# Fitting a minibinder to a strand edge and a helix of CheC

The site on the target, the putative inhibitor of MCP methylation CheC from Marinitoga, posed a mixed chemical problem. A strand and its adjoining loop exposed polar backbone groups, while a neighbouring helix and strand presented hydrophobic side chains. A 69-residue minibinder had to accommodate both. All structures and binding outcomes described here were computed, and none was measured.

Target sequence: MNVKVINSILDAFSKTFKMATNDMDIAIQKPVVDKGEGRSYEVVVTIGFIGDLHGNIHIGLSEESARAVVSKMMMGMPVEKLDEMSLSALGELGNMISGAIAVNLEQLGYKINITPPSIMHGNNIIFIKDGVSLRFPLTIEGKYSEEFFVVLKSAI

Starting binder sequence: MTVKKFLGGVNNKLFFVFEDEDGEEKYAYLAPDSDESDYIDVDPNELTEDEYEVASEVPGFEEYEKRVN

Structure prediction before any mutation:
């Protein structure tokens, strides 16, 4: 695993998340190597990057956590369900995070392209990670538990 | 504890710096053979030369070394 790449991704994620959510308190917890077992989500935001590095970022959220994140992006407006506007806001969050990652990686000399974010909303969503995957538990506002995945194929 | 920095992988160990509730930096590695999130605190005296090089490249390691010895 490349130290500068992982740290650039963590930095981009943390700073961008705080900016987009008007300073929600986010703590990235001790990661594990993801073995693909048994975890599911109601919302999954996926960003891909390709080029000198290949990989994905995934953010797995509960319905409740996603509503809280969207509410903060909308200056505290109540969000009682995830409608098309809410899912679009999560897509914009994904775009902002992927753009920040691209900037940081380009500053390290990597030439990459980001993919448009993919947003899935449903029940018990499980996704396959293709590559070396680190799973970072997230605590948001000391209250919500989410997960952040960094998947790198360019262990090539 | 919260992730402060990834230090690198060596000997199938993933080394990290964490920050505890008091703002103190903690050095630990994730063991590759664990069924769970088993982190092992870095003991500077038990590291191989390669592991020591990975951990010691960050500014805070010298202070950590003094604290745990």
């Amino acid at each position: 695993m490349n130290v500068k790449v992982i740290n650039s991704i963590l930095d981009a994620f943390s700073k961008t998340f705080k900016m987009a959510t008007n300073d929600m308190d986010i703590a990235i917890q001790k990661p594990v190597v993801d073995k693909g077992e048994g975890r599911s989500y109601e919302v999954v935001v996926t960003i891909g990057f390709i080029g000198d590095l290949h990989g994905n970022i995934h953010i797995g959220l509960s319905e409740e956590s996603a509503r809280a994140v969207v509410s903060k992006m909308m200056m505290g407006m109540p969000v009682e369900k995830l409608d098309e506007m809410s899912l679009s806001a999560l897509g914009e969050l994904g775009n902002m995070i992927s753009g920040a990652i691209a900037v940081n990686l380009e500053q390290l000399g990597y030439k990459i392209n980001i993919t448009p974010p993919s947003i899935m909303h449903g029940n018990n969503i499980i996704f396959i990670k293709d590559g070396v995957s680190l799973r970072f538990p997230l605590t948001i506002e000391g209250k919500y538990s989410e997960e952040f995945f960094v998947v790198l194929k360019s262990a090539i | 504890m919260t992730v402060k920095k990834f230090l690198g992988g060596v000997n199938n160990k993933l080394f990290f710096v964490f920050e505890d509730e008091d703002g103190e930096e903690k050095y630990a590695y994730l063991a590759p053979d664990s069924d769970e999130s088993d982190y092992i605190d870095v003991d500077p005296n038990e590291l191989t030369e390669d592991e020591y090089e990975v951990a010691s490249e960050v500014p805070g390691f010298e202070e950590y070394e003094k604290r745990v010895n």

At the start, binder Val3 paired its backbone with target Ile28, and binder Phe6 lay against the target's helix. Binder Phe16, Phe18 and Tyr39 gathered around target Pro31. Each round made substitutions in the incumbent, the best binder up to that point.

## Round 1: histidine in place of Phe6, phenylalanine in place of Leu14

The complex bearing these substitutions was predicted to be far looser than the incumbent's. Phe6 had rested on target Met1, Val3 and Ile6, while Leu14 had grazed target Val33 and Leu134. No reliable pose emerged, and the effects of added polarity and added bulk could not be separated.

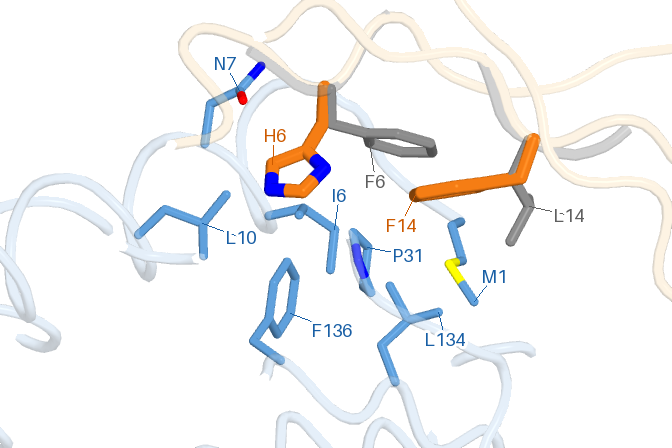
Histidine in place of Phe6 and phenylalanine in place of Leu14, overlaid on the earlier pose, with old side chains gray, new ones orange, and target residues including Ile6 and Leu134 blue. Each close-up shows one of several predicted models, with close polar atoms joined by dashes; the text counts only contacts that most of the models share.

## Round 2: tyrosine in place of Phe6, arginine in place of Tyr39

With this pair, predicted affinity fell steeply. Tyr39 had lain against target Lys30 and Pro31 and hydrogen-bonded to the Pro31 backbone. Arginine may have brought unwelcome positive charge near that lysine, but the binding geometry was uncertain and position 6 had also changed.

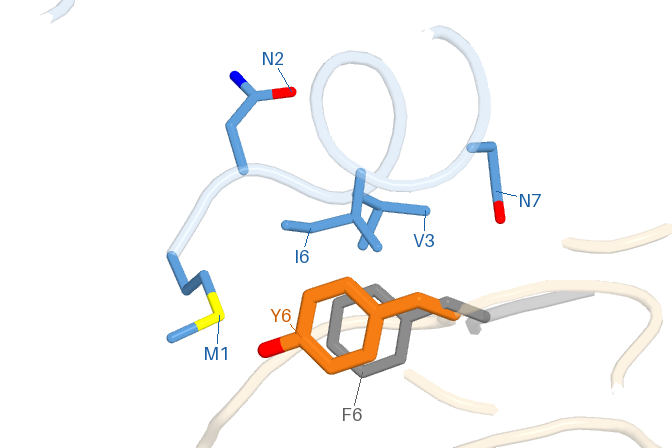
Tyrosine in place of Phe6, beside target Met1, Val3, Ile6 and Asn7.

## Round 3: leucine in place of Ser37, serine in place of Tyr39

In this variant, the modelled interaction was greatly weakened. Ser37 had only brushed target Val32. The binder loop gained a hydrophobic group and lost a ring at once, and without a trustworthy pose the cause remained open.

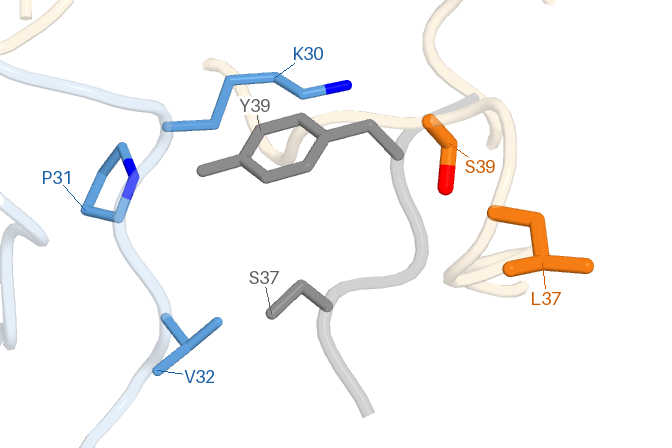
Leucine in place of Ser37 and serine in place of Tyr39, overlaid on the earlier pose near target Lys30, Pro31 and Val32.

## Round 4: tyrosine in place of Val3, glutamine in place of Phe6

This combination was computed to be strongly affinity-reducing. Binder Val3 had nestled against target Ile28 and Phe136. Tyrosine may have crowded that spot, and glutamine may have covered the helix poorly, though the variant could not be placed with confidence.

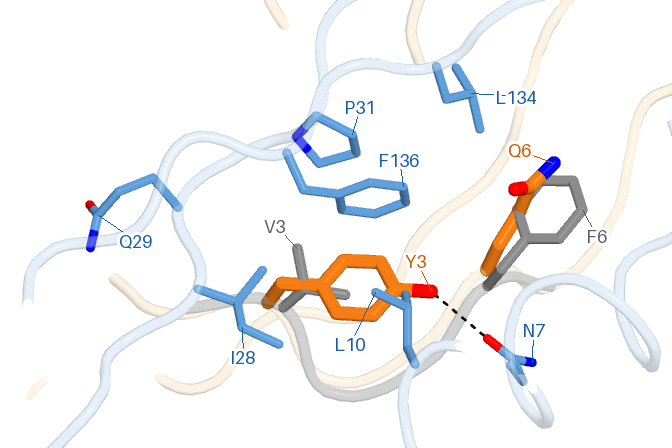
Tyrosine in place of Val3 and glutamine in place of Phe6, near target Asn7, Leu10, Ile28 and Phe136.

## Round 5: asparagine in place of Leu14, threonine in place of Phe18

In our computational screen, these substitutions were predicted to weaken binding severely. Phe18 had covered target Lys30 and Pro31. Both changes removed hydrophobic surface, a plausible reason why no convincing complex appeared.

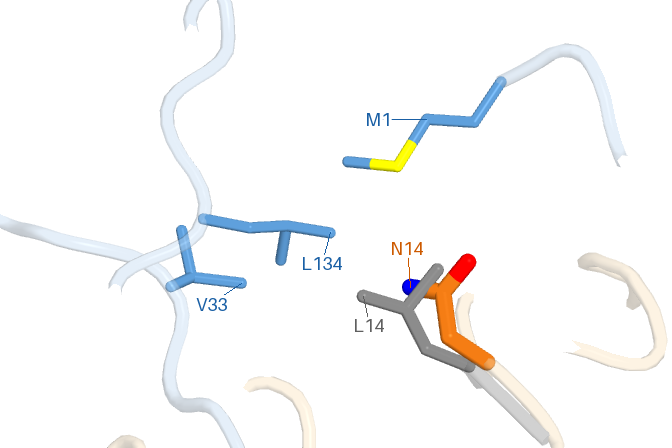
Asparagine in place of Leu14, overlaid on the earlier pose near target Met1, Val33 and Leu134.

## Round 6: aspartate in place of Phe6

The complex bearing this lone substitution was expected to be much looser. No dependable pose remained, and here position 6 alone was responsible. A short carboxylate is costly to strip of water and probably could not replace a ring against target Met1, Val3 and Ile6. The starting design remained the incumbent.

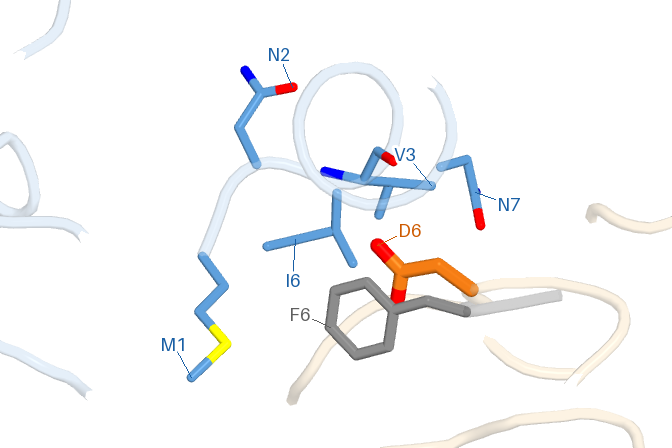
Aspartate in place of Phe6, overlaid on the earlier pose near target Met1, Val3 and Ile6.

## Round 7: leucine in place of Pro32, histidine in place of Val58

With these two loop substitutions, predicted affinity rose, and both were carried forward. Neither original residue had held a steady target contact. Leu32 now skimmed target Val33 and His58 still made no lasting contact, so the contacts did little to explain the gain.

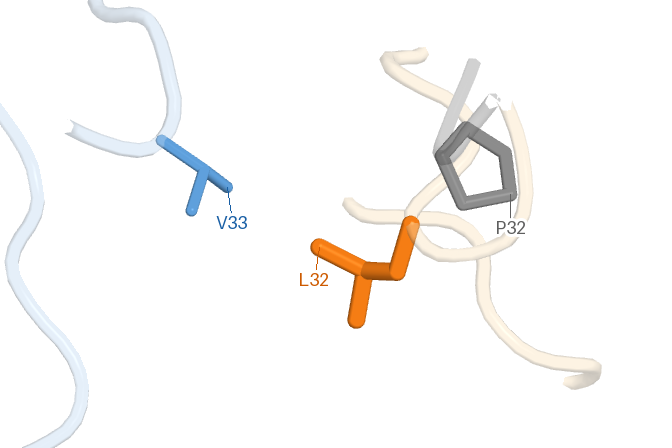
Leucine in place of Pro32, beside target Val33.

## Round 8: glutamine in place of Gly9

In the Gln9 variant, the modelled interaction was strengthened. Glycine had made no steady target contact, whereas glutamine hydrogen-bonded to the backbone of target Met1. Its long, amide-tipped side chain probably supplied an extra anchor, and this variant became the incumbent.

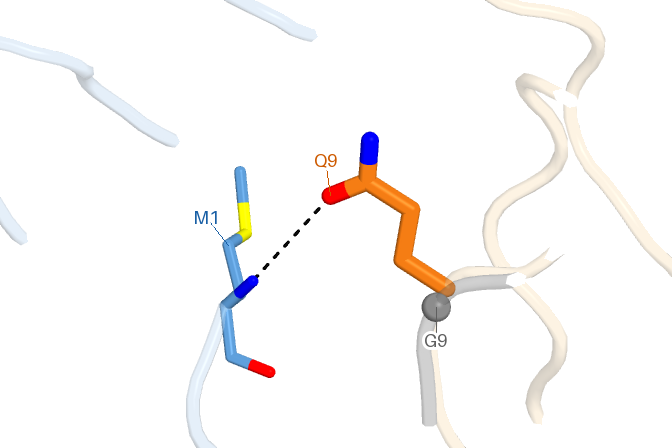
Glutamine in place of Gly9, beside target Met1.

## Round 9: tyrosine in place of Phe6, phenylalanine in place of Tyr39

This exchange was computed to be affinity-reducing and was set aside. Tyr6 kept the old packing and the backbone hydrogen bond to target Asn7. Phe39 still met target Lys30 and Pro31 but, lacking a hydroxyl, lost the bond to Pro31. That loss may have outweighed a new contact between binder Phe16 and target Phe136.

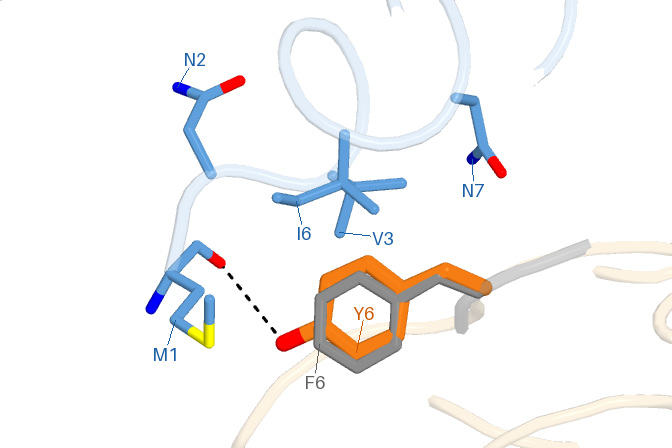
Tyrosine in place of Phe6, with target Met1, Val3, Ile6 and Asn7.

## Round 10: arginine in place of Lys5, phenylalanine in place of Tyr39

In our screen, this pair was predicted to weaken binding, so the incumbent stood. Arg5 leaned on target Asn7, which lysine had scarcely reached, and binder Phe16 again met target Phe136. The hydrogen bond to target Pro31 vanished again, suggesting that a ring at position 39 benefited from its hydroxyl, although Phe39 was never tested alone.

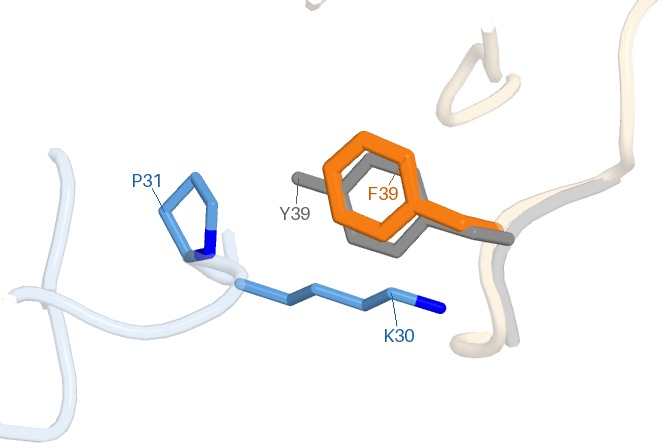
Phenylalanine in place of Tyr39, beside target Lys30 and Pro31.

## Round 11: asparagine in place of Phe6, glutamine in place of Phe18

The complex bearing both amides was predicted to be far looser than the incumbent's. Polar groups replaced the rings that had covered the target's helix and its Lys30 and Pro31. Lost hydrophobic packing probably explained the absence of a well-defined pose.

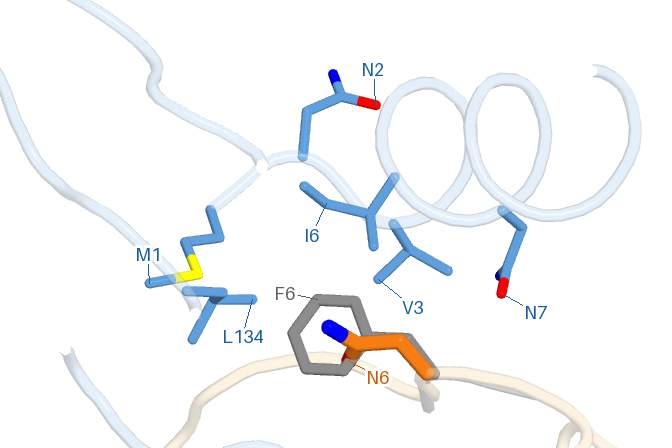
Asparagine in place of Phe6, overlaid on the earlier pose near target Val3, Ile6 and Leu134.

## Round 12: lysine in place of Phe18, phenylalanine in place of Tyr39

With these substitutions, computed affinity fell sharply. Lys18 may have been repelled by target Lys30, and Phe39 lacked the hydroxyl that had bonded to target Pro31. There was no credible pose against which to check either explanation.

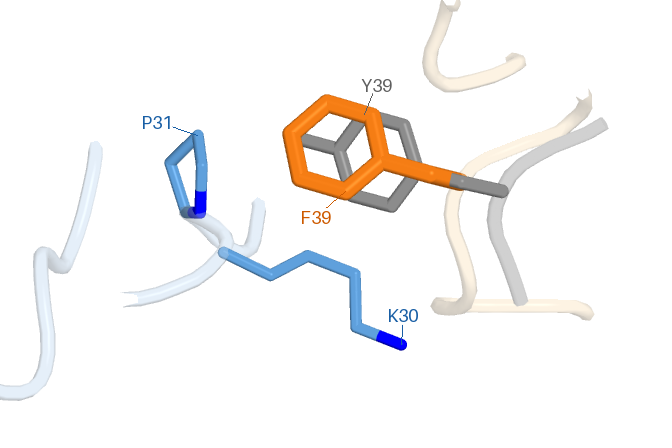
Phenylalanine in place of Tyr39, with target Lys30 and Pro31.

## Round 13: tyrosine in place of Phe18, aspartate in place of Glu62

In this variant, the predicted interaction was weakened, and the incumbent stayed. Tyr18 kept contact with target Lys30 but not Pro31, and binder Tyr39 lost both its packing and its hydrogen bond with that proline. Binder Val3 and Phe6 met Pro31 instead, with Phe6 also leaving target Met1 and reaching Leu10. Position 62 had no steady target contact before or after, making Tyr18 the likelier cause.

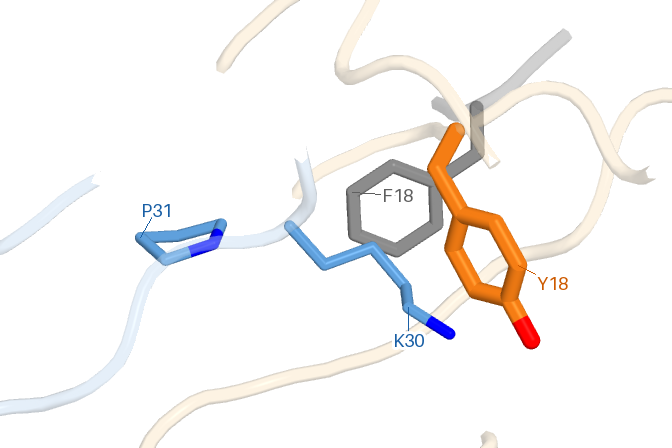
Tyrosine in place of Phe18, beside target Lys30 and Pro31.

## Round 14: tyrosine in place of Val3, isoleucine in place of Tyr39

This pairing was modelled as a large affinity-reducing change. Binder Val3 had fitted among target Ile28, Gln29 and Phe136. Tyrosine may again have been too bulky there, but isoleucine also removed the Tyr39 hydroxyl, and the bound arrangement was unresolved.

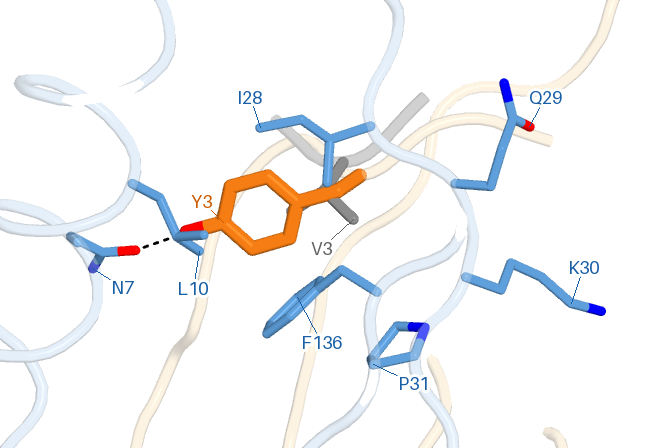
Tyrosine in place of Val3, near target Ile28, Gln29 and Phe136.

## Round 15: tyrosine in place of Phe18, serine in place of Tyr39

In our screen, these substitutions were predicted to strengthen binding, and both were kept. Tyr18 rested on target Lys30, while Ser39 hardly reached Lys30 or Pro31. Binder Phe6 again traded target Met1 for Leu10 and Pro31, and binder Met1 gained a backbone-to-backbone hydrogen bond with target Lys30. Binder Thr2 and Val3 lost their packing against target Ala27 and Gln29, respectively.

Each substitution had appeared earlier in a losing pair. Perhaps a small residue at 39 let the binder settle into the shifted arrangement that accompanied Tyr18.

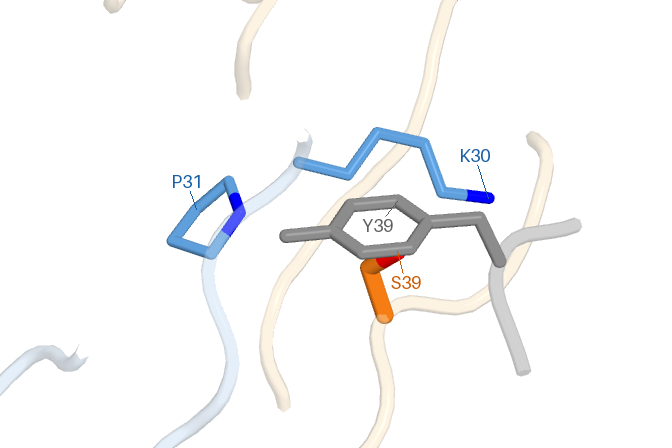
Serine in place of Tyr39, beside target Lys30 and Pro31.

## Round 16: histidine in place of Met1, methionine in place of Leu30

The complex bearing this pair was predicted to be looser than the incumbent's. Met30 kept contact with target Pro31, Val32 and Val33 and added Leu134, while His1 held target Lys30 but lost a backbone hydrogen bond to Gln29. Binder Leu32 left target Met1, and binder Ser37 met target Lys35 but lost a hydrogen bond to the Val33 backbone. Those losses may have outweighed the added packing.

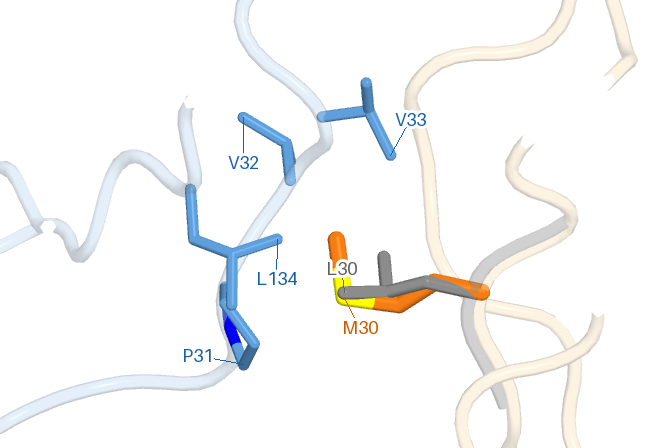
Methionine in place of Leu30, near target Pro31, Val32, Val33 and Leu134.

## What the predictions favored

The best design came from round 15 and was predicted to bind far better than the start. It carried Gln9, Tyr18, Leu32, Ser39 and His58.

Final binder sequence: MTVKKFLGQVNNKLFFVYEDEDGEEKYAYLALDSDESDSIDVDPNELTEDEYEVASEHPGFEEYEKRVN

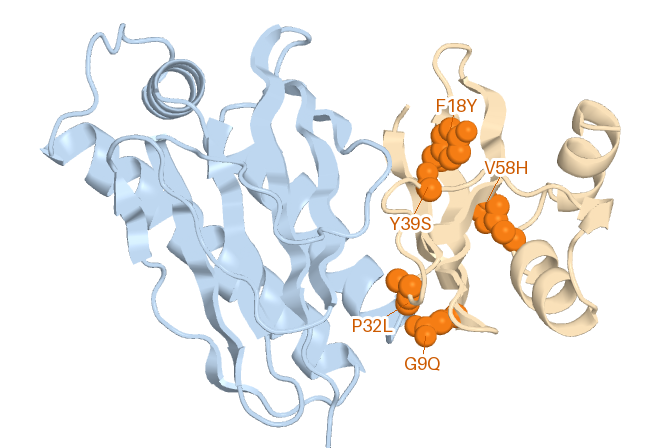
The final complex, with the target pale blue, the binder pale orange, and side chains that differ from the start as orange spheres.

The predictions favored a hydrophobic centre. Binder Phe6 lay among target Val3, Ile6, Leu10, Pro31, Leu134 and Phe136, supported by the binder's compact Val3 and its Leu14, Phe16 and Leu30. Hydrogen bonds surrounded that centre: binder Met1, Val3 and Ser37 paired backbones with target Lys30, Ile28 and Val33, and the Gln9 amide reached target Met1.

Beside target Lys30, the predictions favored choosing binder positions 18 and 39 together, with tyrosine and serine the best pair tried. They argued most directly against aspartate at 6. On the weaker evidence of paired substitutions, they also disfavored other polar residues at 6, a bulky ring at 3, a nonaromatic residue at 18, and phenylalanine at 39.